A Three-Helix Minibinder for a DUF488 Protein

The target was a DUF488 domain-containing protein from Agathobacter rectalis, and its surface set a mixed problem. Greasy and aromatic residues, F11, A12, I30, P32, W47, L50 and Y99, sat among positive charges at R29, K33, K41, K51 and K54. Two acids, E48 and E100, broke up that positive field. A binder therefore had to cover oily patches, satisfy the lysines and arginine, and keep its own acids from crowding the target's.

Target sequence: MALKEIKTGYFAKTKVYSDNGYRPYSISRITPKGCKCGEIKDLAPSWELLKGYKNGMITSGDYTSKYWQMLSSKDVEILLKEKLITLTPEEKGIVLLCYEKNPEDCHRSILASYCNQKFNMKIEEYDLQKDKNINKDEDKDEYEQIELDL

The starting binder had 88 residues in three helices, with helices 1 and 2 making most of the contact. On helix 1, F13 and L17 lay against W47, and N21 reached the I30 and T31 stretch. On helix 2, Y34 sat among F11, P32, C35 and Y99, while Y45 and D46 met K51.

Starting binder sequence: NEEEEEEEDEEDFEEILDELNDSFGEMGPPPEFYFIIEQFLLLFYDIFQAIKEKYKDASREEKKKILKEYAEILAKIFEAEVEEEESQ

This is the structural model for those sequences.
């Protein structure tokens, strides 16, 4: 089997990834309805875990440990390789998506570290800077985090 | 029994959550606003937990009705937020 890549990224850039040969897959509990991507929901953190972190009930270190523990209970390597074998020869790999622009603000960076350590994979965040010379899209990756007053 | 009731409430939540996510998608927000969608979905989960506690003696149908009413409110607020952000 030809070696295929696994990248991480975020939903707002899904079209960039797919246009550049990476089939997108959501690893979040809920995928935005307008996002044209598949899903690997077994890799999403539970509502309980997300709630604990977002409410400040657990530290980022505790979140990392709990998510890592969740991954160890699943067949993560198989889940990823199942998607890789469905790729066409023209596709370069898959990209695993969540919401946050900065990969260190969400679980996708933890998943990458887990797979790199446990399976000797080379998962890294998609480098949008390298693709600027090939892809002349408008810079749409800037956004503001909005606090809800509810 | 409690375990069966909890499963029923979670089933109703997931159904309404999916409907709310559909409503967000129908509004056609630009992809740059997907992070905002996540914030609303997380808030809806908090609302679900509050309804379970506050109305634990209410029927399944009453809890589901209340949850739907909050989902409709969130959809309206999201639409206004998207319109405001796009106008800037």
């Amino acid at each position: 089997m030809a070696l295929k890549e696994i990248k991480t990224g975020y939903f707002a850039k899904t079209k960039v990834y797919s246009d550049n040969g990476y089939r997108p897959y959501s690893i979040s509990r809920i995928t935005p309805k307008g996002c044209k991507c598949g899903e690997i929901k077994d890799l999403a953190p539970s509502w309980e875990l997300l709630k604990g972190y977002k409410n400040g009930m657990i530290t980022s270190g505790d979140y990392t440990s709990k998510y890592w523990q969740m991954l160890s209970s699943k067949d993560v390597e198989i889940l990823l390789k199942e998607k890789l074998i469905t790729l066409t020869p023209e596709e370069k790999g898959i990209v695993l998506l969540c919401y946050e622009k900065n990969p260190e603000d969400c679980h996708r960076s933890i998943l990458a570290s887990y797979c790199n350590q446990k399976f000797n994979m080379k998962i890294e965040e998609y480098d949008l800077q390298k693709d600027k010379n090939i892809n002349k899209d408008e810079d749409k990756d800037e956004y503001e985090q909005i606090e809800l007053d509810l | 029994n409690e375990e069966e009731e909890e499963e029923e409430d979670e089933e109703d939540f997931e159904e309404i959550l999916d409907e709310l996510n559909d409503s967000f998608g129908e509004m056609g927000p630009p992809p740059e606003f997907y992070f905002i969608i996540e914030q609303f979905l997380l808030l809806f989960y908090d609302i679900f937990q509050a309804i379970k506690e506050k109305y634990k003696d209410a029927s399944r149908e009453e809890k589901k009705k209340i949850l739907k009413e909050y989902a409709e409110i969130l959809a309206k607020i999201f639409e206004a937020e998207v319109e405001e952000e796009e106008s800037q």

Every structure here was modelled, and every effect on binding I report came from a computed interface score, not from a bench measurement.

1. Swapped into the working design, the combined F33→M, F35→E, E38→H and E79→K change was predicted to boost binding to the target, and it was carried forward. Positions 33 and 79 had no steady target contact before or after. On helix 2, F35 had packed against the target's E100 and Y143; E35 only grazed Y99, E100 and K101. E38 had lain on Y99 with its negative charge near E100, and H38 kept the Y99 contact. Easing that repulsion may have helped, but the whole pose shifted and E32 lost K140, so no single replacement earned the credit.

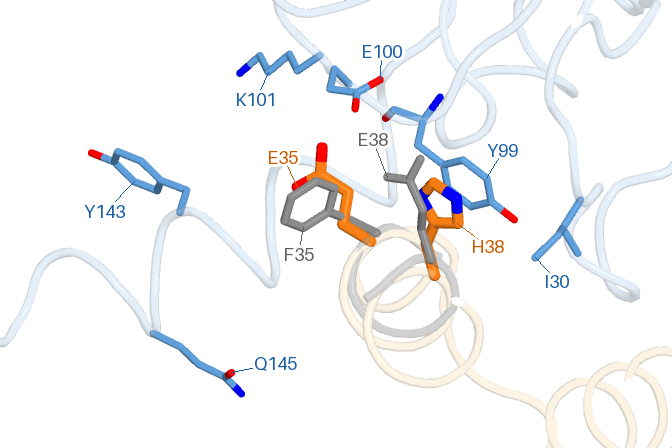
Close-up of F35→E and E38→H, old side chains gray, new ones orange and target residues blue, including Y99, E100 and Y143. Here and below, any dashes link polar atoms that lie close in one sampled model; the text counts only contacts that most of the models share.

2. I'd call L17→A with K68→R a predicted winner for binding the target, and the pair joined the working design. R68 on helix 3, like K68, made no steady contact. On helix 1, L17 had packed on I30 and W47, whereas A17 just brushed I30. Around it, E14 gained packing on R29, and the N21 side chain gained an H-bond to the backbone of K33. D22 lost K33 and L42 lost W47. A smaller residue at 17 may have left room for its neighbors to engage.

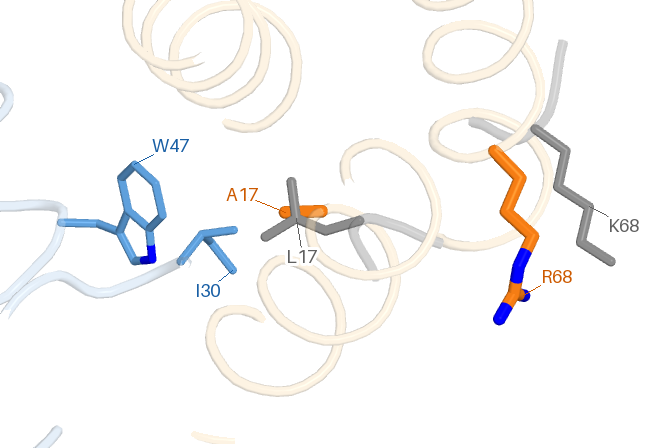
Close-up of L17→A and K68→R, with target residues I30 and W47.

3. In our computational screen, A17→T with Y45→E was predicted to weaken binding by a wide margin, so the working design stayed as it was. T17 packed on I30 more firmly than A17 had. On helix 2, E45 kept Y45's contacts with W47 and K51 and even added a salt bridge to K51. But E14 lost its packing on R29 and its H-bond to W47, and N21 lost its H-bond to the K33 backbone. Those losses probably outweighed the new salt bridge, though the pair left open which replacement caused them.

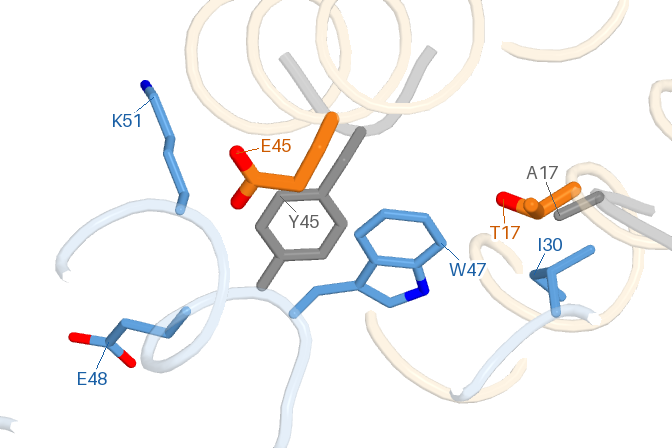
Close-up of Y45→E and A17→T, with target residues I30, W47, E48 and K51.

4. We tried I37→T; binding to the target rose, per the model, and the replacement was kept. I37, on helix 2, had only skimmed P32 and Y99, while T37 packed on both. Elsewhere, D18 came to rest on I30, and the Y34 side chain gained an H-bond to the backbone of C35. This was a lone replacement, so the gain was its own. Threonine's smaller, more polar side chain may simply have fitted better beside a proline and a tyrosine.

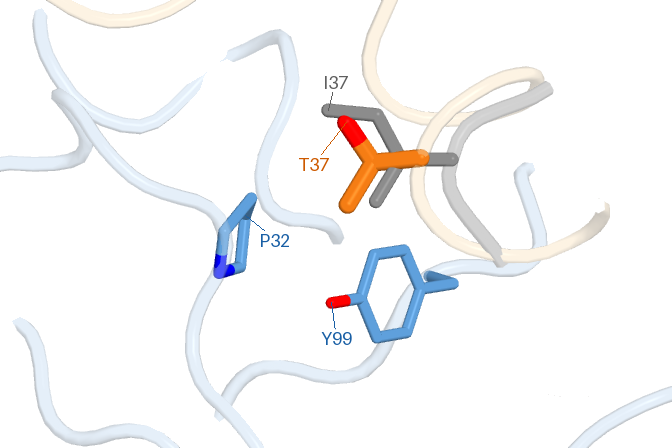
Close-up of I37→T, with target residues P32 and Y99.

5. F13→D likely disfavored complex formation, and strongly, according to the prediction; the working design was unchanged. F13, on helix 1, packed on W47. With D13 the model gave no docked arrangement it could trust, so there were no new contacts to read. A short, charged side chain was probably a poor substitute for an aromatic ring against tryptophan.

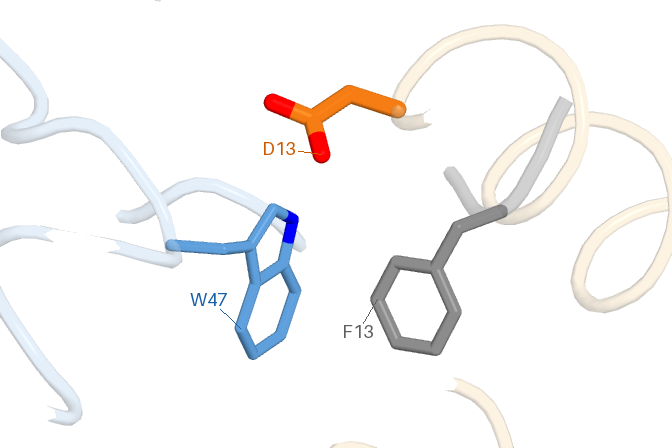
Close-up of F13→D, the mutant laid onto the earlier design's pose, with target residue W47.

6. In simulations of the complex, the F13→V mutant was predicted to bind far less favorably than the working design, which stood. V13 still packed on W47. The damage showed up nearby: E14 lost I30, and N21 lost both its packing on P32 and its H-bond to the K33 backbone. Valine is smaller than phenylalanine and has no ring, so it probably covered W47 less well.

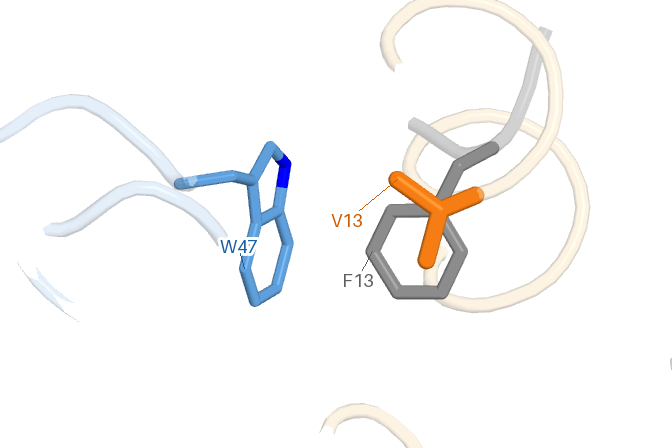
Close-up of F13→V, with target residue W47.

7. Swapped into the working design, F24→M plus G28→S was predicted to impair binding, and the pair was dropped. Both positions lay in the loop between helices 1 and 2. F24 and M24 alike had no steady target contact. G28 had grazed K33 and G34; S28 touched neither steadily. D22 gained packing on K33, but E14 and D18 lost I30, and N21 lost P32. Those losses fit the decline, without showing which replacement set them off.

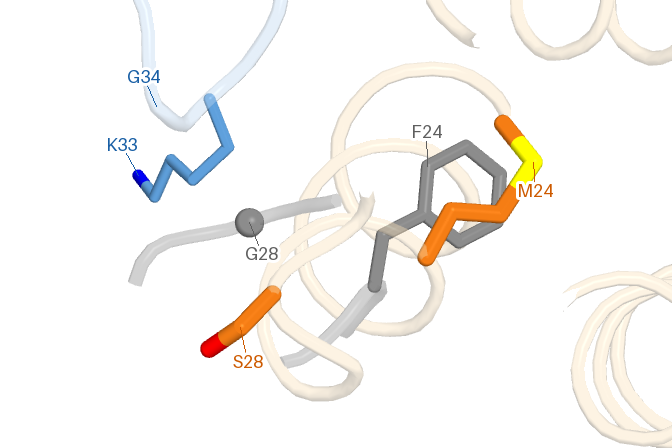
Close-up of G28→S and F24→M, with target residues K33 and G34.

8. I'd call L42→W a loser for binding the target, a heavy one by prediction, and the working design held. L42, on helix 2, packed on L50 and K51; W42 kept L50 but traded K51 for K54. E14 gained packing on W47, and D46 formed a salt bridge with K54. Against that, E14 and D18 lost I30, and T37 lost Y99. The bulk of tryptophan probably did not fit where leucine had.

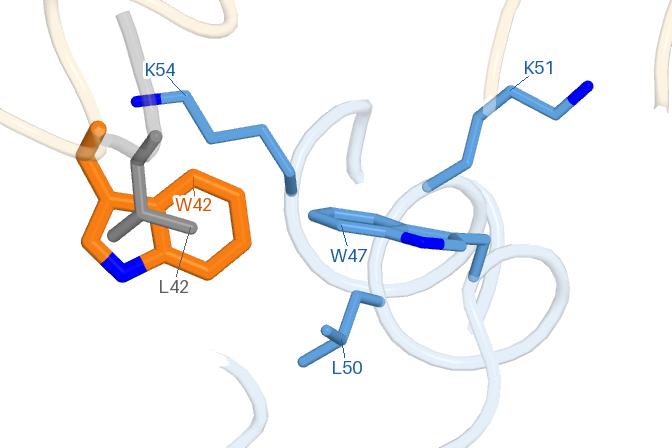
Close-up of L42→W, with target residues W47, L50, K51 and K54.

9. In our computational screen, the set E14→Q, G25→L, H38→E and Y45→W was predicted to weaken binding severely, and it was not adopted. In the working design, E14 packed on R29 and I30, formed salt bridges with R29 and K41, and H-bonded to W47. G25 brushed K33, H38 lay on Y99, and Y45 covered W47, E48 and K51. The mutant gave no reliable pose. Q14 could not have kept the salt bridges, since glutamine is uncharged, but four replacements at once hid the real culprit.

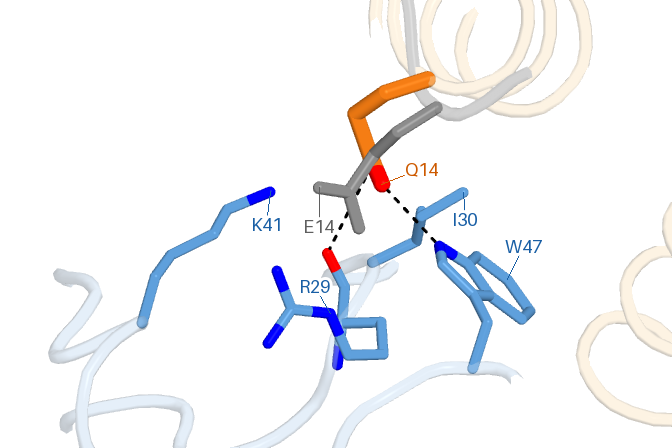
Close-up of E14→Q, with target residues R29, I30, K41 and W47.

10. We tried D18→E with H38→F; binding to the target held about steady, per the model, and the working design was retained. E18, on helix 1, still packed on I30 and gained a salt bridge to K41, but its charge sat near the target's own E39. F38 kept Y99 and added L50, and P29 picked up K33. In exchange, E14 lost I30, and N21 lost its K33 packing and its H-bond to that residue's backbone. Gains and losses may have cancelled out.

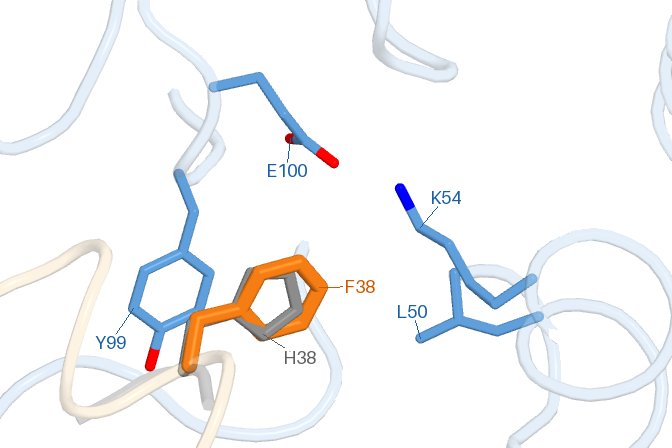
Close-up of H38→F, with target residues L50, K54, Y99 and E100.

11. P31→K likely disfavored complex formation, by a large predicted margin, and was set aside. At the start of helix 2, P31 packed on A12, and so did K31. L42 gained W47, but E14 and D18 lost I30, and N21 lost P32. The direct contact survived, so it did not explain the drop; another positive charge on a site already rich in lysine may have been unwelcome.

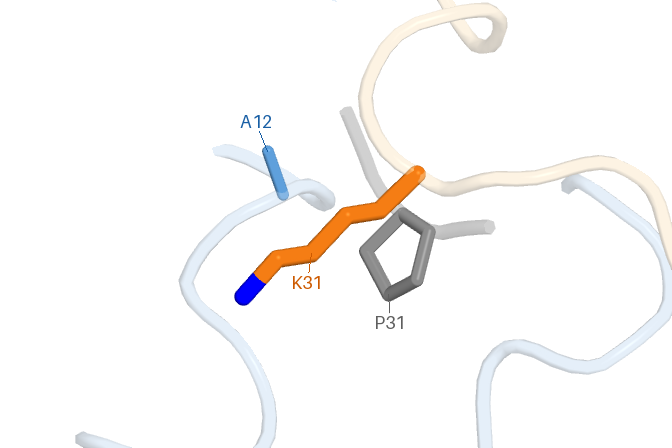
Close-up of P31→K, with target residue A12.

12. In simulations of the complex, the G25→K mutant was predicted to bind far less favorably than the working design, which remained in place. G25, in the loop, only skimmed the target's K33. K25 left the model without a believable pose. Bringing a lysine toward another lysine probably added repulsion.

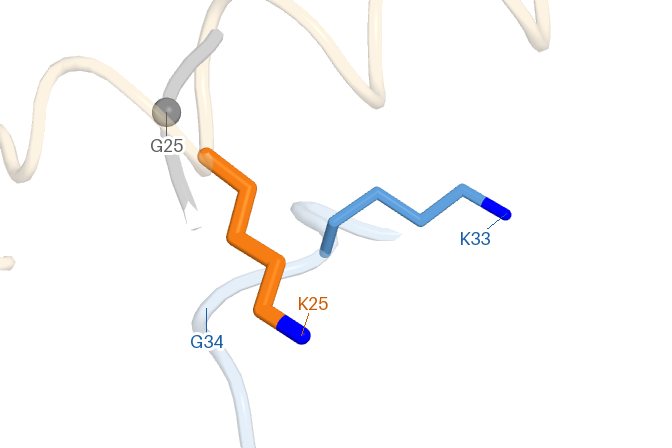
Close-up of G25→K, with target residues K33 and G34.

13. Swapped into the working design, F13→I, E14→N, D18→V and Y34→M together were predicted to impair binding badly, and none was kept. I13 merely grazed W47, and V18 merely grazed I30. N14 held the H-bond to W47 but lost R29, I30 and both salt bridges. M34 still packed on F11, A12 and P32, yet lost C35 altogether. A17 gained I30, L42 gained K54, and D22's backbone H-bonded to K33, while N21 lost its packing on K33 and T37 lost P32 and Y99. Lost charge pairing at 14 was one plausible factor among several.

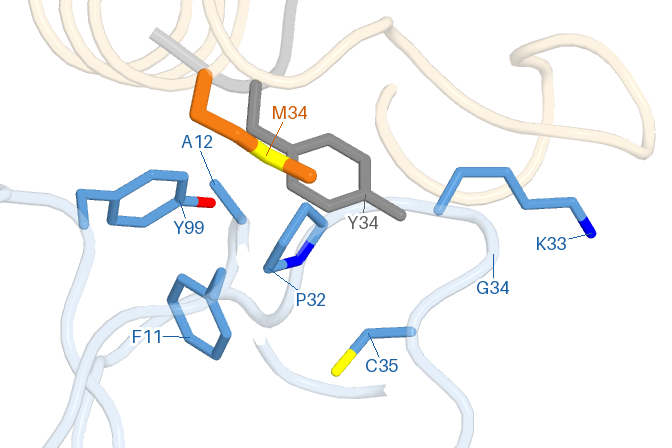
Close-up of Y34→M, with target residues F11, A12, P32, K33, G34, C35 and Y99.

14. I'd call E10→Y with N21→L a clear loser for binding the target, as predicted, and the working design stood. Y10 did well locally: where E10 had brushed W47, it packed on W47 and E48 and H-bonded to E48. N21 had packed on I30, P32 and K33 and H-bonded to the backbones of T31 and K33; L21 kept only the K33 packing. M27 and L42 gained backbone H-bonds to G34 and K51, but D18 lost I30, T37 lost P32, and L42 lost its K51 packing. Leucine's side chain cannot H-bond, which probably mattered here.

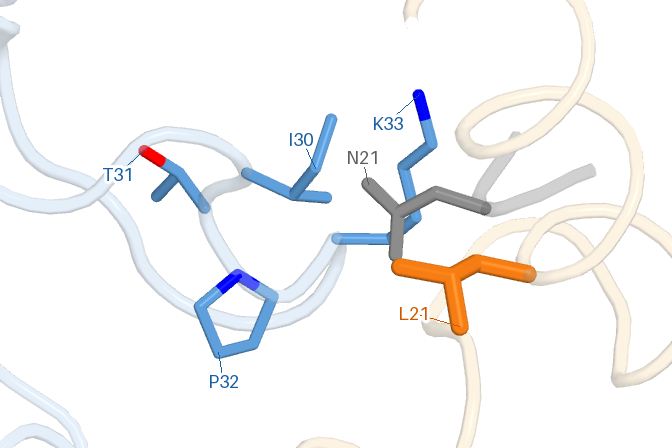
Close-up of N21→L, with target residues I30, T31, P32 and K33.

15. In our computational screen, Y34→I was predicted to weaken binding, and the tyrosine stayed. I34 still packed on F11, A12 and P32, and it added Y99. It lost C35, both the packing and the H-bond to the backbone. D46 gained packing on K51, while E14 and D18 lost I30 and N21 lost P32. Isoleucine is greasy enough for the pocket but has no hydroxyl, the likely reason it fell short.

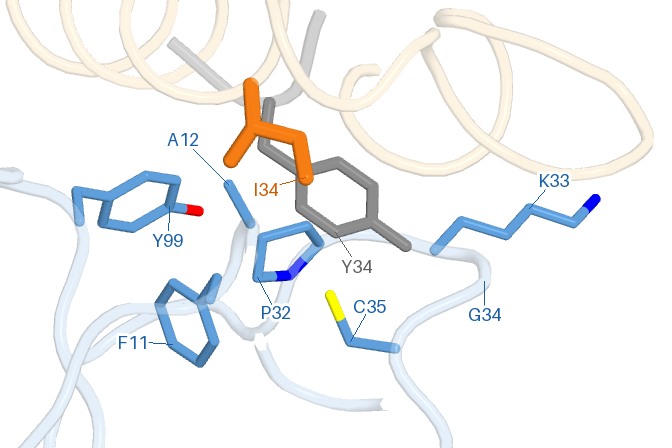
Close-up of Y34→I, with target residues F11, A12, P32, K33, G34, C35 and Y99.

16. We tried F13→M, E14→N, M27→Q and P31→V together; binding to the target dropped sharply, per the model, and the working design was left alone. M13 still packed on W47, and Q27 grazed K33 and G34 just as M27 had. N14 kept only the W47 H-bond, and V31 barely met A12. A17 gained I30, and D18 swapped its I30 packing for a salt bridge to K41. Y34, though unaltered, lost C35. Asparagine's lack of charge may have contributed, but the set could not be untangled.

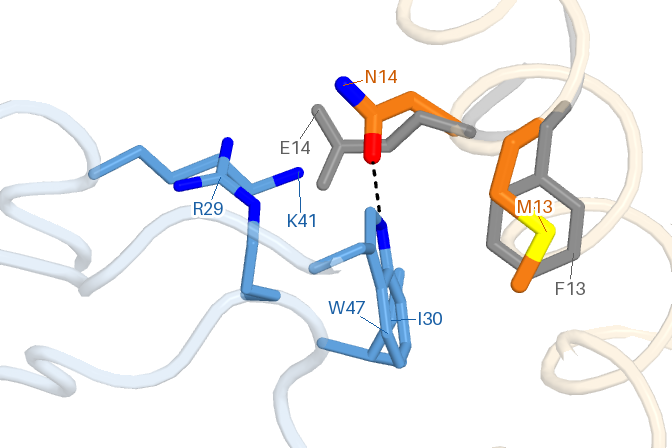
Close-up of E14→N and F13→M, with target residues R29, I30, K41 and W47.

17. E10→K, E14→P, L42→M and Y45→K as a set likely disfavored complex formation, with a large predicted loss, and the working design was not altered. No dependable pose emerged, so the contacts of E14, L42 and Y45 had no readable replacements. Proline tends to disrupt a helix, and position 14 lay within helix 1, but the other three replacements could have done harm too.

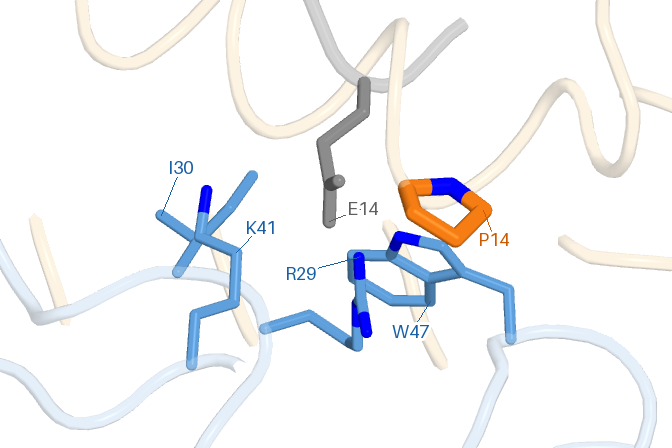
Close-up of E14→P, the mutant laid onto the earlier design's pose, with target residues R29, I30, K41 and W47.

The best design overall was thus the one reached with I37→T. It carried M33, E35, H38, K79, A17, R68 and T37, and was predicted to bind far better than the starting binder.

Final binder sequence: NEEEEEEEDEEDFEEIADELNDSFGEMGPPPEMYEITHQFLLLFYDIFQAIKEKYKDASREEKKKILREYAEILAKIFKAEVEEEESQ

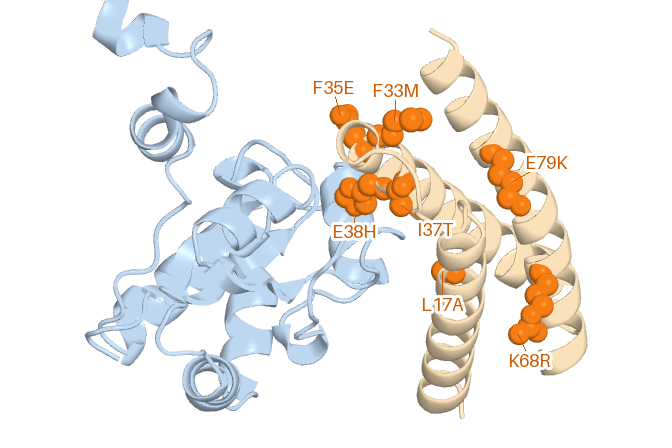
The whole final complex, target pale blue and binder pale orange, with side chains that differ from the start as orange spheres.

What did this target want from a binder, as far as the predictions went? At 13, facing W47, they favored phenylalanine: aspartate and valine each failed alone, and isoleucine and methionine failed in company. At 14, they favored glutamate, which paired with R29 and K41, although every alternative there was tested within a set. Position 18 seemed to accept either acid near I30 and K41.

At 21, asparagine's H-bonds to the target backbone looked valuable, though leucine was tried only alongside another replacement. At 34, tyrosine was favored for combining greasy contact with an H-bond to C35's backbone. Threonine suited 37, beside P32 and Y99. Position 38 worked with histidine, and phenylalanine looked tolerable.

Leucine at 42 was favored over tryptophan. Tyrosine at 45 was the safest choice on W47 and K51, with its alternatives tested only in groups. A small residue at 17 looked helpful, with less certainty.

As for what to avoid, the predictions spoke against lysine at 25 and 31, against bulk at 42, and against trading the ring at 13 for a charge. They also warned against judging a replacement by its own contact alone: several kept or improved theirs while neighbors lost I30, P32 or K33, and the predicted binding fell.